The starting design is a nanobody that rests its CDR2 on a largely hydrophobic patch of strands and loops, with support from CDR1, CDR3 and the framework. Its target is a DUF3471 domain-containing protein from Brevibacillus choshinensis.

Target sequence: MSVTGVYEHQCYGTITISYIDGQLSMRYNGLVFVLKPMADSRFLATLDESYTLQFPISFQTNHEGMIVSLSAPFEPGEGAKPLVFTRKEMNSLPKWSDGHDG

Starting nanobody: EVQLVESGGGLVQAGGSLRLSCVASGIVKNFDFAAWYRQPPGNERDWVATIMYALIQYADSVKGRFTVSRDNAKNTLYLQMNSLEPEDTATYYCWDFTNKIWGQGTLVTVSS

Modelled complex:
Amino acid sequence: MSVTGVYEHQCYGTITISYIDGQLSMRYNGLVFVLKPMADSRFLATLDESYTLQFPISFQTNHEGMIVSLSAPFEPGEGAKPLVFTRKEMNSLPKWSDGHDG
Amino acid sequence: EVQLVESGGGLVQAGGSLRLSCVASGIVKNFDFAAWYRQPPGNERDWVATIMYALIQYADSVKGRFTVSRDNAKNTLYLQMNSLEPEDTATYYCWDFTNKIWGQGTLVTVSS
């Protein structure tokens, strides 16, 4: 189950999850976080190799087991709901690549 | 032109306290992604603390003694420094991760 992709929030912008030099990473607002697995679907995001900021994120799946969103603890207050960034679909390939019918 | 200005540094006795301010000028912004660093005389710049939204983390050497806060209405980031030690002597800089700019620095000297 691949977590890579682009995740968007209407107010908080865009998170990109990808591999950078073989390391699962999160790019957000010009910052790069290394992602290391925790328990189950959670990952620990660490701001670069310096470990100057760490926080957990989690990914959500739909009924088909597809990753559809990620959650990050960006809002203040005990019991605050995590912010949910929705995964954007990749554009489909051009149809003619499958053999076409005019 | 420098868009971040630190202030509040000075000479203080060990055990004392100071509050530093970093004011963002000329552009309306908030300190959603910011850090404090310090450079002791003759040494490399060391990380002190990072703030990202509600998340705040400190270097082990200052944890429990230093507190970061911000007032976005005033475009100001603060560093409250308590129980100061001579090893805290340094020029303190604020850093804005979003625009990748440093402040000019404010000197803190802690006398033994």
């Amino acid at each position: 189950m691949s977590v890579t992709g682009v995740y968007e929030h209407q107010c908080y912008g865009t998170i990109t999850i990808s591999y950078i030099d073989g390391q699962l990473s999160m790019r957000y607002n010009g910052l790069v976080f290394v992602l290391k697995p925790m328990a189950d679907s959670r990952f620990l995001a660490t701001l670069d190799e310096s470990y100057t900021l760490q926080f957990p994120i989690s990914f959500q799946t739909n009924h088909e087991g597809m990753i559809v969103s990620l959650s990050a603890p960006f809002e203040p207050g005990e019991g605050a709901k995590p912010l949910v960034f929705t995964r954007k679909e990749m554009n489909s390939l051009p149809k003619w690549s499958d053999g076409h019918d005019g | 032109e420098v868009q971040l200005v630190e202030s509040g540094g000075g000479l203080v006795q060990a055990g004392g306290s100071l509050r530093l301010s970093c004011v963002a000028s000329g552009i309306v912004k908030n300190f959603d992604f910011a850090a404090w660093y310090r450079q002791p005389p003759g040494n490399e710049r060391d990380w002190v603390a990072t703030i990202m939204y509600a998340l705040i983390q400190y270097a082990d050497s200052v944890k429990g003694r230093f507190t970061v806060s911000r007032d976005n209405a005033k475009n100001t980031l603060y560093l409250q420094m308590n129980s100061l030690e001579p090893e805290d002597t340094a020029t303190y800089y604020c850093w804005d991760f979003t625009n990748k700019i440093w402040g000019q620095g404010t000197l803190v000297t802690v006398s033994s």

All structures here are predicted, and every outcome is computed from them rather than measured. Numbering runs sequentially along each chain, not by an antibody scheme.

In the binder's CDR2, Met52 lies among target Tyr28, Phe33, Leu53, Phe55 and Phe74, while binder Tyr53 and Leu55 cover aromatic rings of the same patch. Binder Thr50, Ala54 and Gln57 hydrogen-bond to the target's backbone. Around them, binder Phe33 and Phe97 share target Leu31, and framework Trp47 touches target Thr52. Each round edits the baseline, the best binder so far.

Problem: What happens with p.Phe33Tyr + p.Tyr53Leu + p.Leu55Ala + p.Gln57His?

Solution: Computed binding goes down sharply. All four binder positions held contacts, including Leu55 against target Phe55 and Phe74, which alanine would struggle to reach. The variant has no reliable pose, so no single edit can be blamed.

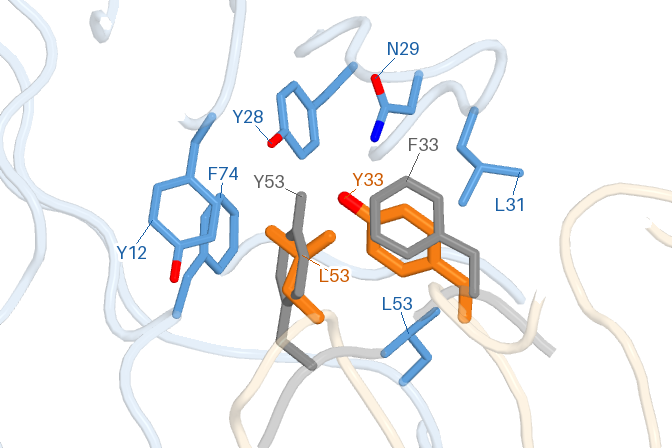
Edits p.Tyr53Leu + p.Phe33Tyr, with old side chains gray, new ones orange, and target residues including Tyr12, Tyr28 and Asn29 blue. Throughout, dashed lines are the polar contacts of just the one model drawn; some don't hold up in repeat predictions, and the text doesn't count them.

Problem: How does p.Phe33Glu + p.Tyr53Ala + p.Leu55Asn + p.Phe97Trp fare?

Solution: It comes out far behind in the prediction and cannot be placed with confidence. Polar groups replace binder Phe33 and Leu55, and position 53 loses the ring that met target Tyr12, Tyr28 and Phe74. That plausibly leaves too little nonpolar surface to match the patch.

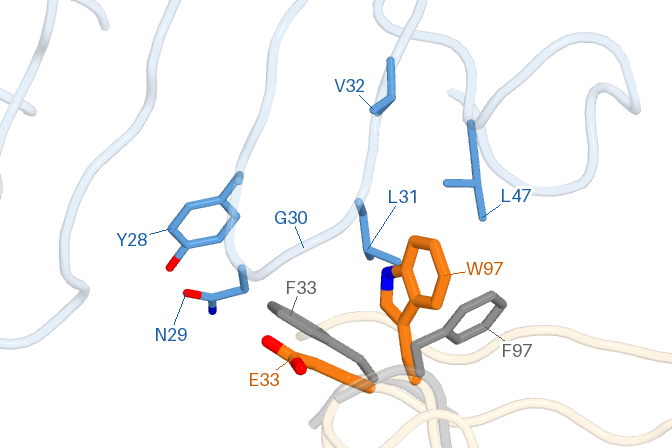
Edits p.Phe97Trp + p.Phe33Glu, overlaid on the earlier pose, near target Tyr28, Leu31 and Leu47.

Problem: What does p.Ala54Gly + p.Thr98Arg do?

Solution: The pair is expected to help and becomes the baseline. Binder Gly54 gives up alanine's packing against target Glu75 and Pro76 but keeps the backbone hydrogen bond with Phe74, which needs no side chain. Binder Arg98 reaches target Asn29 with a hydrogen bond, where threonine had no lasting contact, while binder Met52 leaves target Tyr28. The new bond may explain the gain, though neither edit is tested alone.

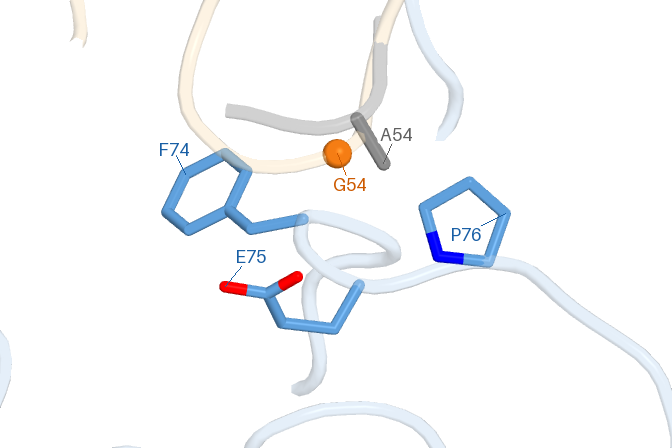
Edit p.Ala54Gly beside target Phe74, Glu75 and Pro76.

Problem: What follows from p.Gln57Asn?

Solution: It is computed to be unfavorable. Binder Gln57 touches target Leu53 and Gln54 and hydrogen-bonds to the latter's backbone, whereas asparagine retains only the Leu53 contact. The same amide on a chain one carbon shorter apparently cannot span the gap.

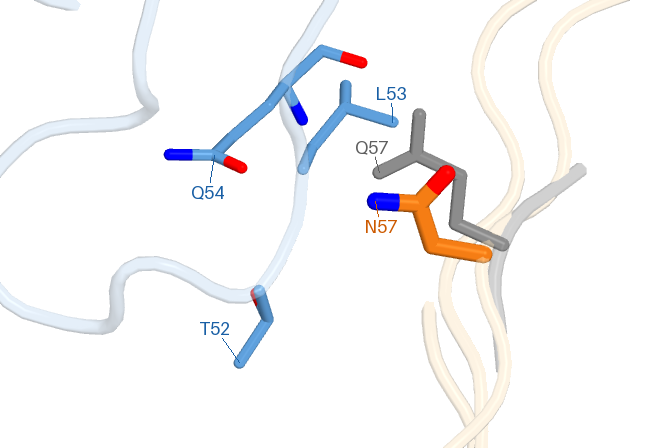
Edit p.Gln57Asn with target Thr52, Leu53 and Gln54.

Problem: Where does p.Phe33Ser + p.Arg98Ser land?

Solution: Far behind the baseline in the prediction. Binder Phe33 lay against target Leu31 and Leu53, and Arg98 bonded to target Asn29. Serine is probably too small for either job, although no dependable pose emerges to confirm this.

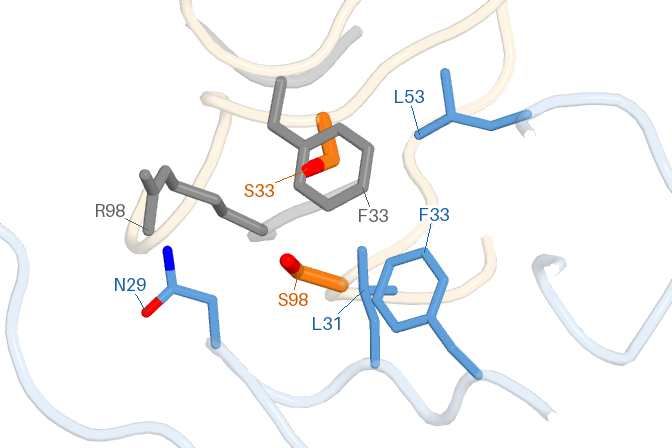
Edits p.Phe33Ser + p.Arg98Ser near target Asn29, Leu31 and Leu53.

Problem: And p.Phe33Ile + p.Thr50Gly?

Solution: This pair is expected to hurt badly. Binder Ile33 still meets target Leu31, exchanging Leu53 for Asn29, and binder Met52 regains target Tyr28. Gly50, however, only grazes the target, where threonine made hydrogen bonds to Thr52 and packed against Leu53. Losing that hydroxyl anchor is a likely cost, though the isoleucine may contribute.

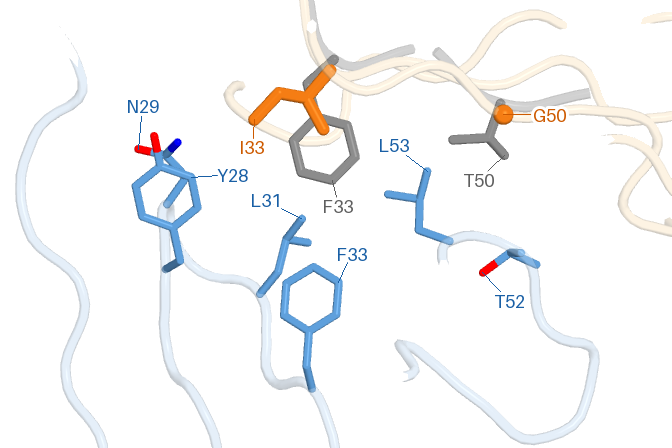
Edits p.Phe33Ile + p.Thr50Gly with target Asn29, Leu31, Thr52 and Leu53.

Problem: How does the interface respond to p.Met52Phe?

Solution: Computed binding stays about level, and the baseline keeps methionine. The ring adds target Tyr28, Leu31 and Phe33 to the existing contacts with Leu53, Phe55 and Phe74. Meanwhile, binder Phe33 loses target Leu31, binder Thr50 loses a hydrogen bond, and binder Gln57 packs less. The gains and losses seem to cancel.

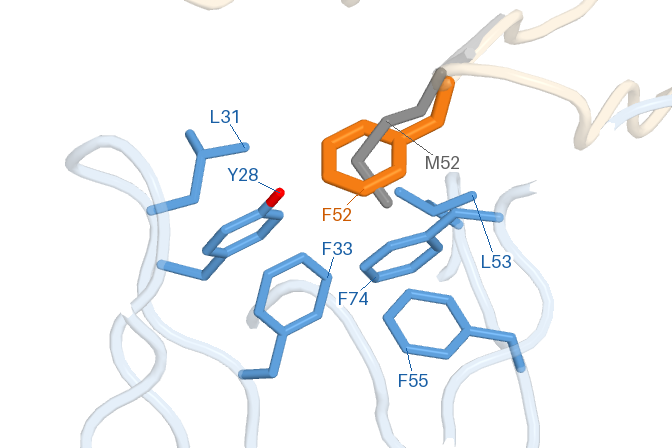
Edit p.Met52Phe among target Tyr28, Leu31, Phe33, Leu53, Phe55 and Phe74.

Problem: What comes of p.Thr50Arg + p.Met52Arg + p.Arg98Pro + p.Lys100Arg?

Solution: The set is computed to be strongly unfavorable, with no trustworthy pose. In the old arrangement, arginine at binder position 52 would bury a charge among hydrophobic residues, and at 50 it would replace a compact hydrogen-bonding anchor. Proline also cannot reproduce Arg98's bond to target Asn29. Any of these could matter.

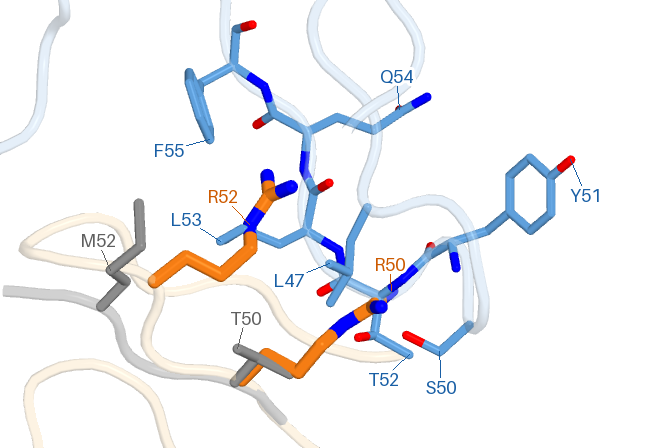
Edits p.Met52Arg + p.Thr50Arg, overlaid on the earlier pose, near target Thr52, Leu53 and Phe55.

Problem: What is the effect of p.Phe33Tyr + p.Arg98Ser?

Solution: Computed binding falls steeply. Binder Tyr33 hydrogen-bonds to target Asn29 but lacks phenylalanine's contacts with Leu31 and Leu53. Binder Ser98 finds no steady partner, and Thr50 loses a bond to target Thr52. A new hydrogen bond evidently need not repay what disappears around it, though the two edits' shares are unknown.

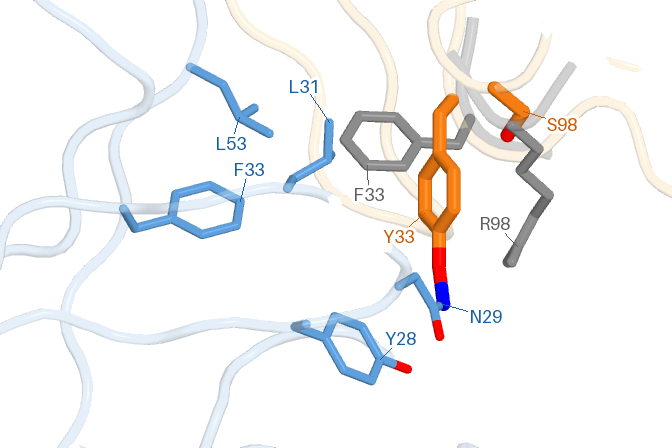
Edits p.Phe33Tyr + p.Arg98Ser beside target Tyr28, Asn29 and Leu31.

Problem: How about p.Phe33Val + p.Met52Val + p.Gly54Ile + p.Leu55Met?

Solution: The prediction puts it far behind and leaves its placement uncertain. The new residues are all hydrophobic, so shape presumably matters too. Valines may underfill the spaces of binder Phe33 and Met52, and isoleucine may strain the loop where Gly54 bonds to target Phe74.

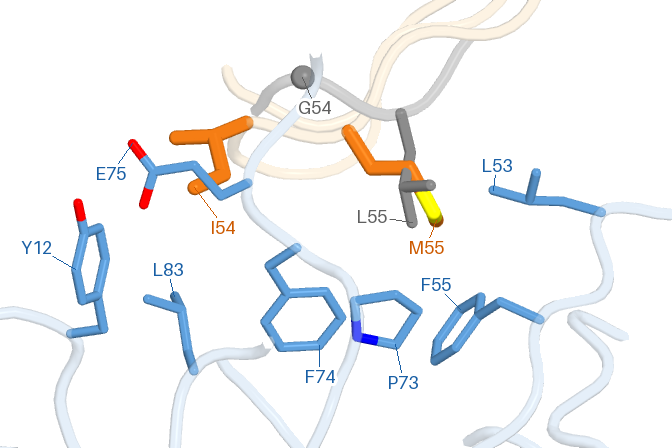
Edits p.Leu55Met + p.Gly54Ile near target Phe55, Pro73 and Phe74.

Problem: Which way does p.Tyr53Val + p.Leu55Val + p.Phe97Pro + p.Arg98Lys go?

Solution: Computed binding drops a long way, and no convincing complex forms. Binder Tyr53 and Leu55 both touched target Phe74, while Phe97 covered target Leu31 and Leu47. Shorter side chains probably lose reach, and proline may reshape CDR3.

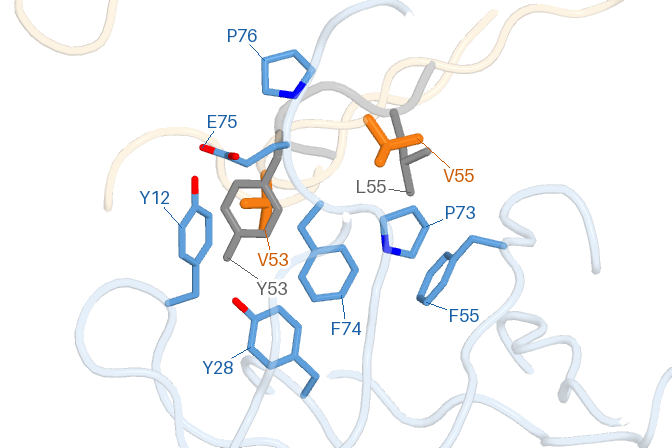
Edits p.Tyr53Val + p.Leu55Val with target Tyr12, Tyr28, Phe55 and Phe74.

Problem: What does p.Phe97Leu bring?

Solution: It comes out ahead in the prediction and is carried forward. Leucine keeps target Leu31 and lets go of Leu47. Binder Met52 regains target Tyr28, while binder Tyr53 loses a bond to target Asn29 and binder Gln57 stops packing against target Gln54. The smaller side chain may let the interface settle better, but the contacts do not clearly explain the gain.

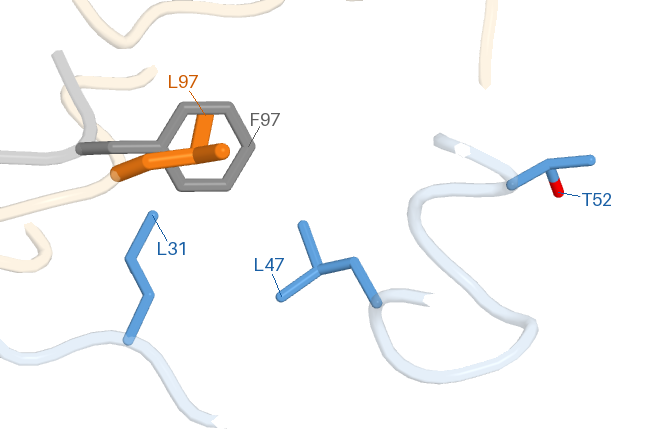
Edit p.Phe97Leu beside target Leu31, Leu47 and Thr52.

Problem: How does p.Gly54Leu + p.Leu55Ala + p.Trp95Thr + p.Arg98His compare?

Solution: It is expected to hurt greatly, and its pose is unresolved. Alanine removes most of the side chain that met target Phe55, Phe74 and Pro76. Binder Trp95 had no steady target contact but may support the nanobody's own structure, so the damage could have several sources.

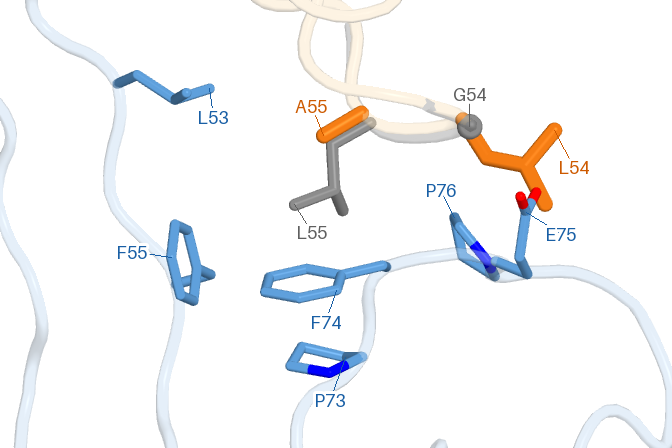
Edits p.Leu55Ala + p.Gly54Leu, overlaid on the earlier pose, near target Phe55, Phe74 and Pro76.

Problem: What about p.Val28Gly?

Solution: Predicted binding is essentially unchanged, so the baseline stands. Neither valine nor glycine at this CDR1 position holds a contact with the target, which fits a neutral result.

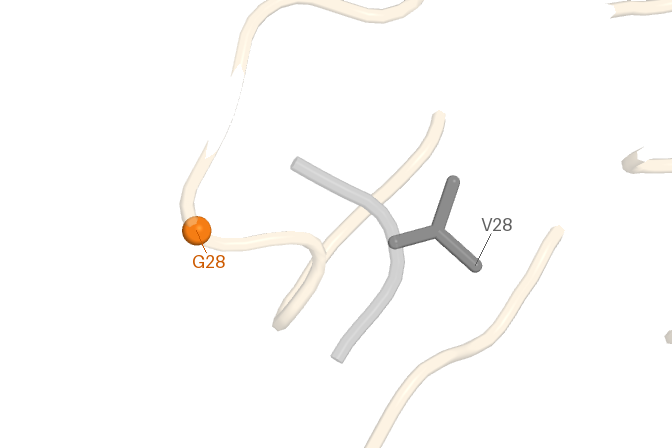
Edit p.Val28Gly, with the old binder overlaid on the new pose and no target residue near enough to draw.

Problem: What happens with p.Val28Gly + p.Phe31Val + p.Met52Phe + p.Tyr53Leu?

Solution: Computed binding goes up, and all four edits enter the baseline. Binder positions 28 and 31 remain without steady contacts. Phe52 adds target Leu31 to methionine's partners, while binder Phe33 relinquishes it. Binder Leu53 still meets target Tyr12, Tyr28 and Phe74 without tyrosine's hydrogen bond, and binder Arg98 gains a bond to the backbone of target Asn29.

The edits at 28 and 52 were each neutral alone. Perhaps a smaller neighbor at 53 helps accommodate Phe52, but nothing isolates that effect. Leucine at 53 also appeared in the first round, so an unfavorable set need not condemn each member.

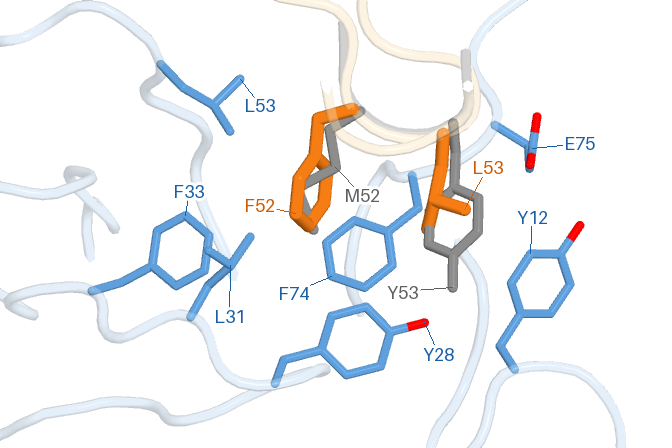
Edits p.Met52Phe + p.Tyr53Leu among target Tyr12, Tyr28, Leu31 and Phe74.

Problem: Where does p.Leu55Phe + p.Leu97Phe lead?

Solution: It comes out behind in the prediction and is dropped. Binder Phe55 exchanges target Phe74 and Pro76 for Leu53 and Gln54, and binder Phe97 adds target Leu47 and Leu53. Binder Gln57 loses its packing against that same Leu53, and Arg98 loses its backbone bond. The rings may crowd their neighbors, consistent with the earlier preference for leucine at 97.

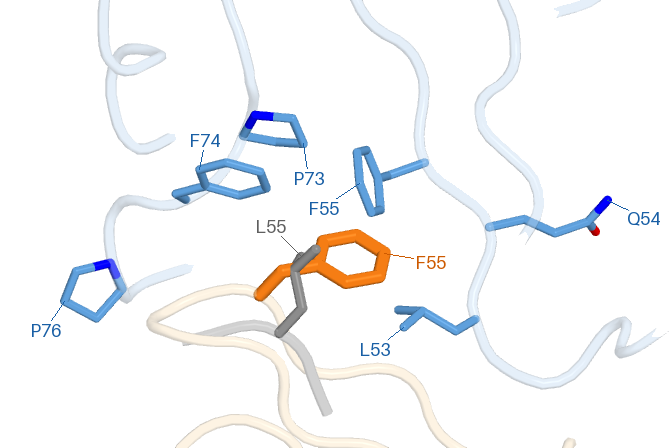
Edit p.Leu55Phe with target Leu53, Gln54, Phe55 and Phe74.

The best design overall carries p.Val28Gly + p.Phe31Val + p.Met52Phe + p.Tyr53Leu + p.Ala54Gly + p.Phe97Leu + p.Thr98Arg. It comes out far ahead of the start in the prediction, with a confidently modelled interface.

Final nanobody: EVQLVESGGGLVQAGGSLRLSCVASGIGKNVDFAAWYRQPPGNERDWVATIFLGLIQYADSVKGRFTVSRDNAKNTLYLQMNSLEPEDTATYYCWDLRNKIWGQGTLVTVSS

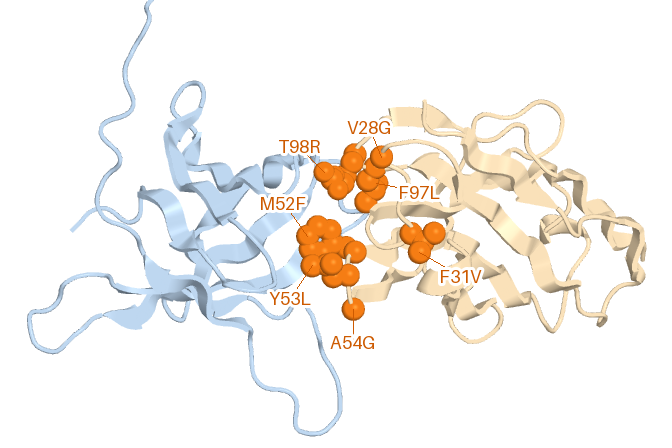
The whole final complex, with the target pale blue, the binder pale orange and side chains that differ from the start as orange spheres.

Against this target, the predictions favor a hydrophobic CDR2 fitted to the patch around target Tyr28, Phe55 and Phe74. On the binder, that means phenylalanine or methionine at 52, leucine or tyrosine at 53, and leucine at 55, with Phe52 and Leu53 paired in the best design. At the flanks, leucine beats phenylalanine at 97, and Phe33 is worth keeping, although its replacements were only tried alongside other edits.

They also favor hydrogen bonds to the target's backbone, from binder Thr50, Gly54, Gln57 and Arg98 to target Thr52, Phe74, Gln54 and Asn29, respectively. They argue against shortening Gln57 and, on the less direct evidence of combined edits, against removing the side chains at 50 or 98, adding bulk at 54, shrinking Leu55, or placing charged or small polar residues on the hydrophobic patch.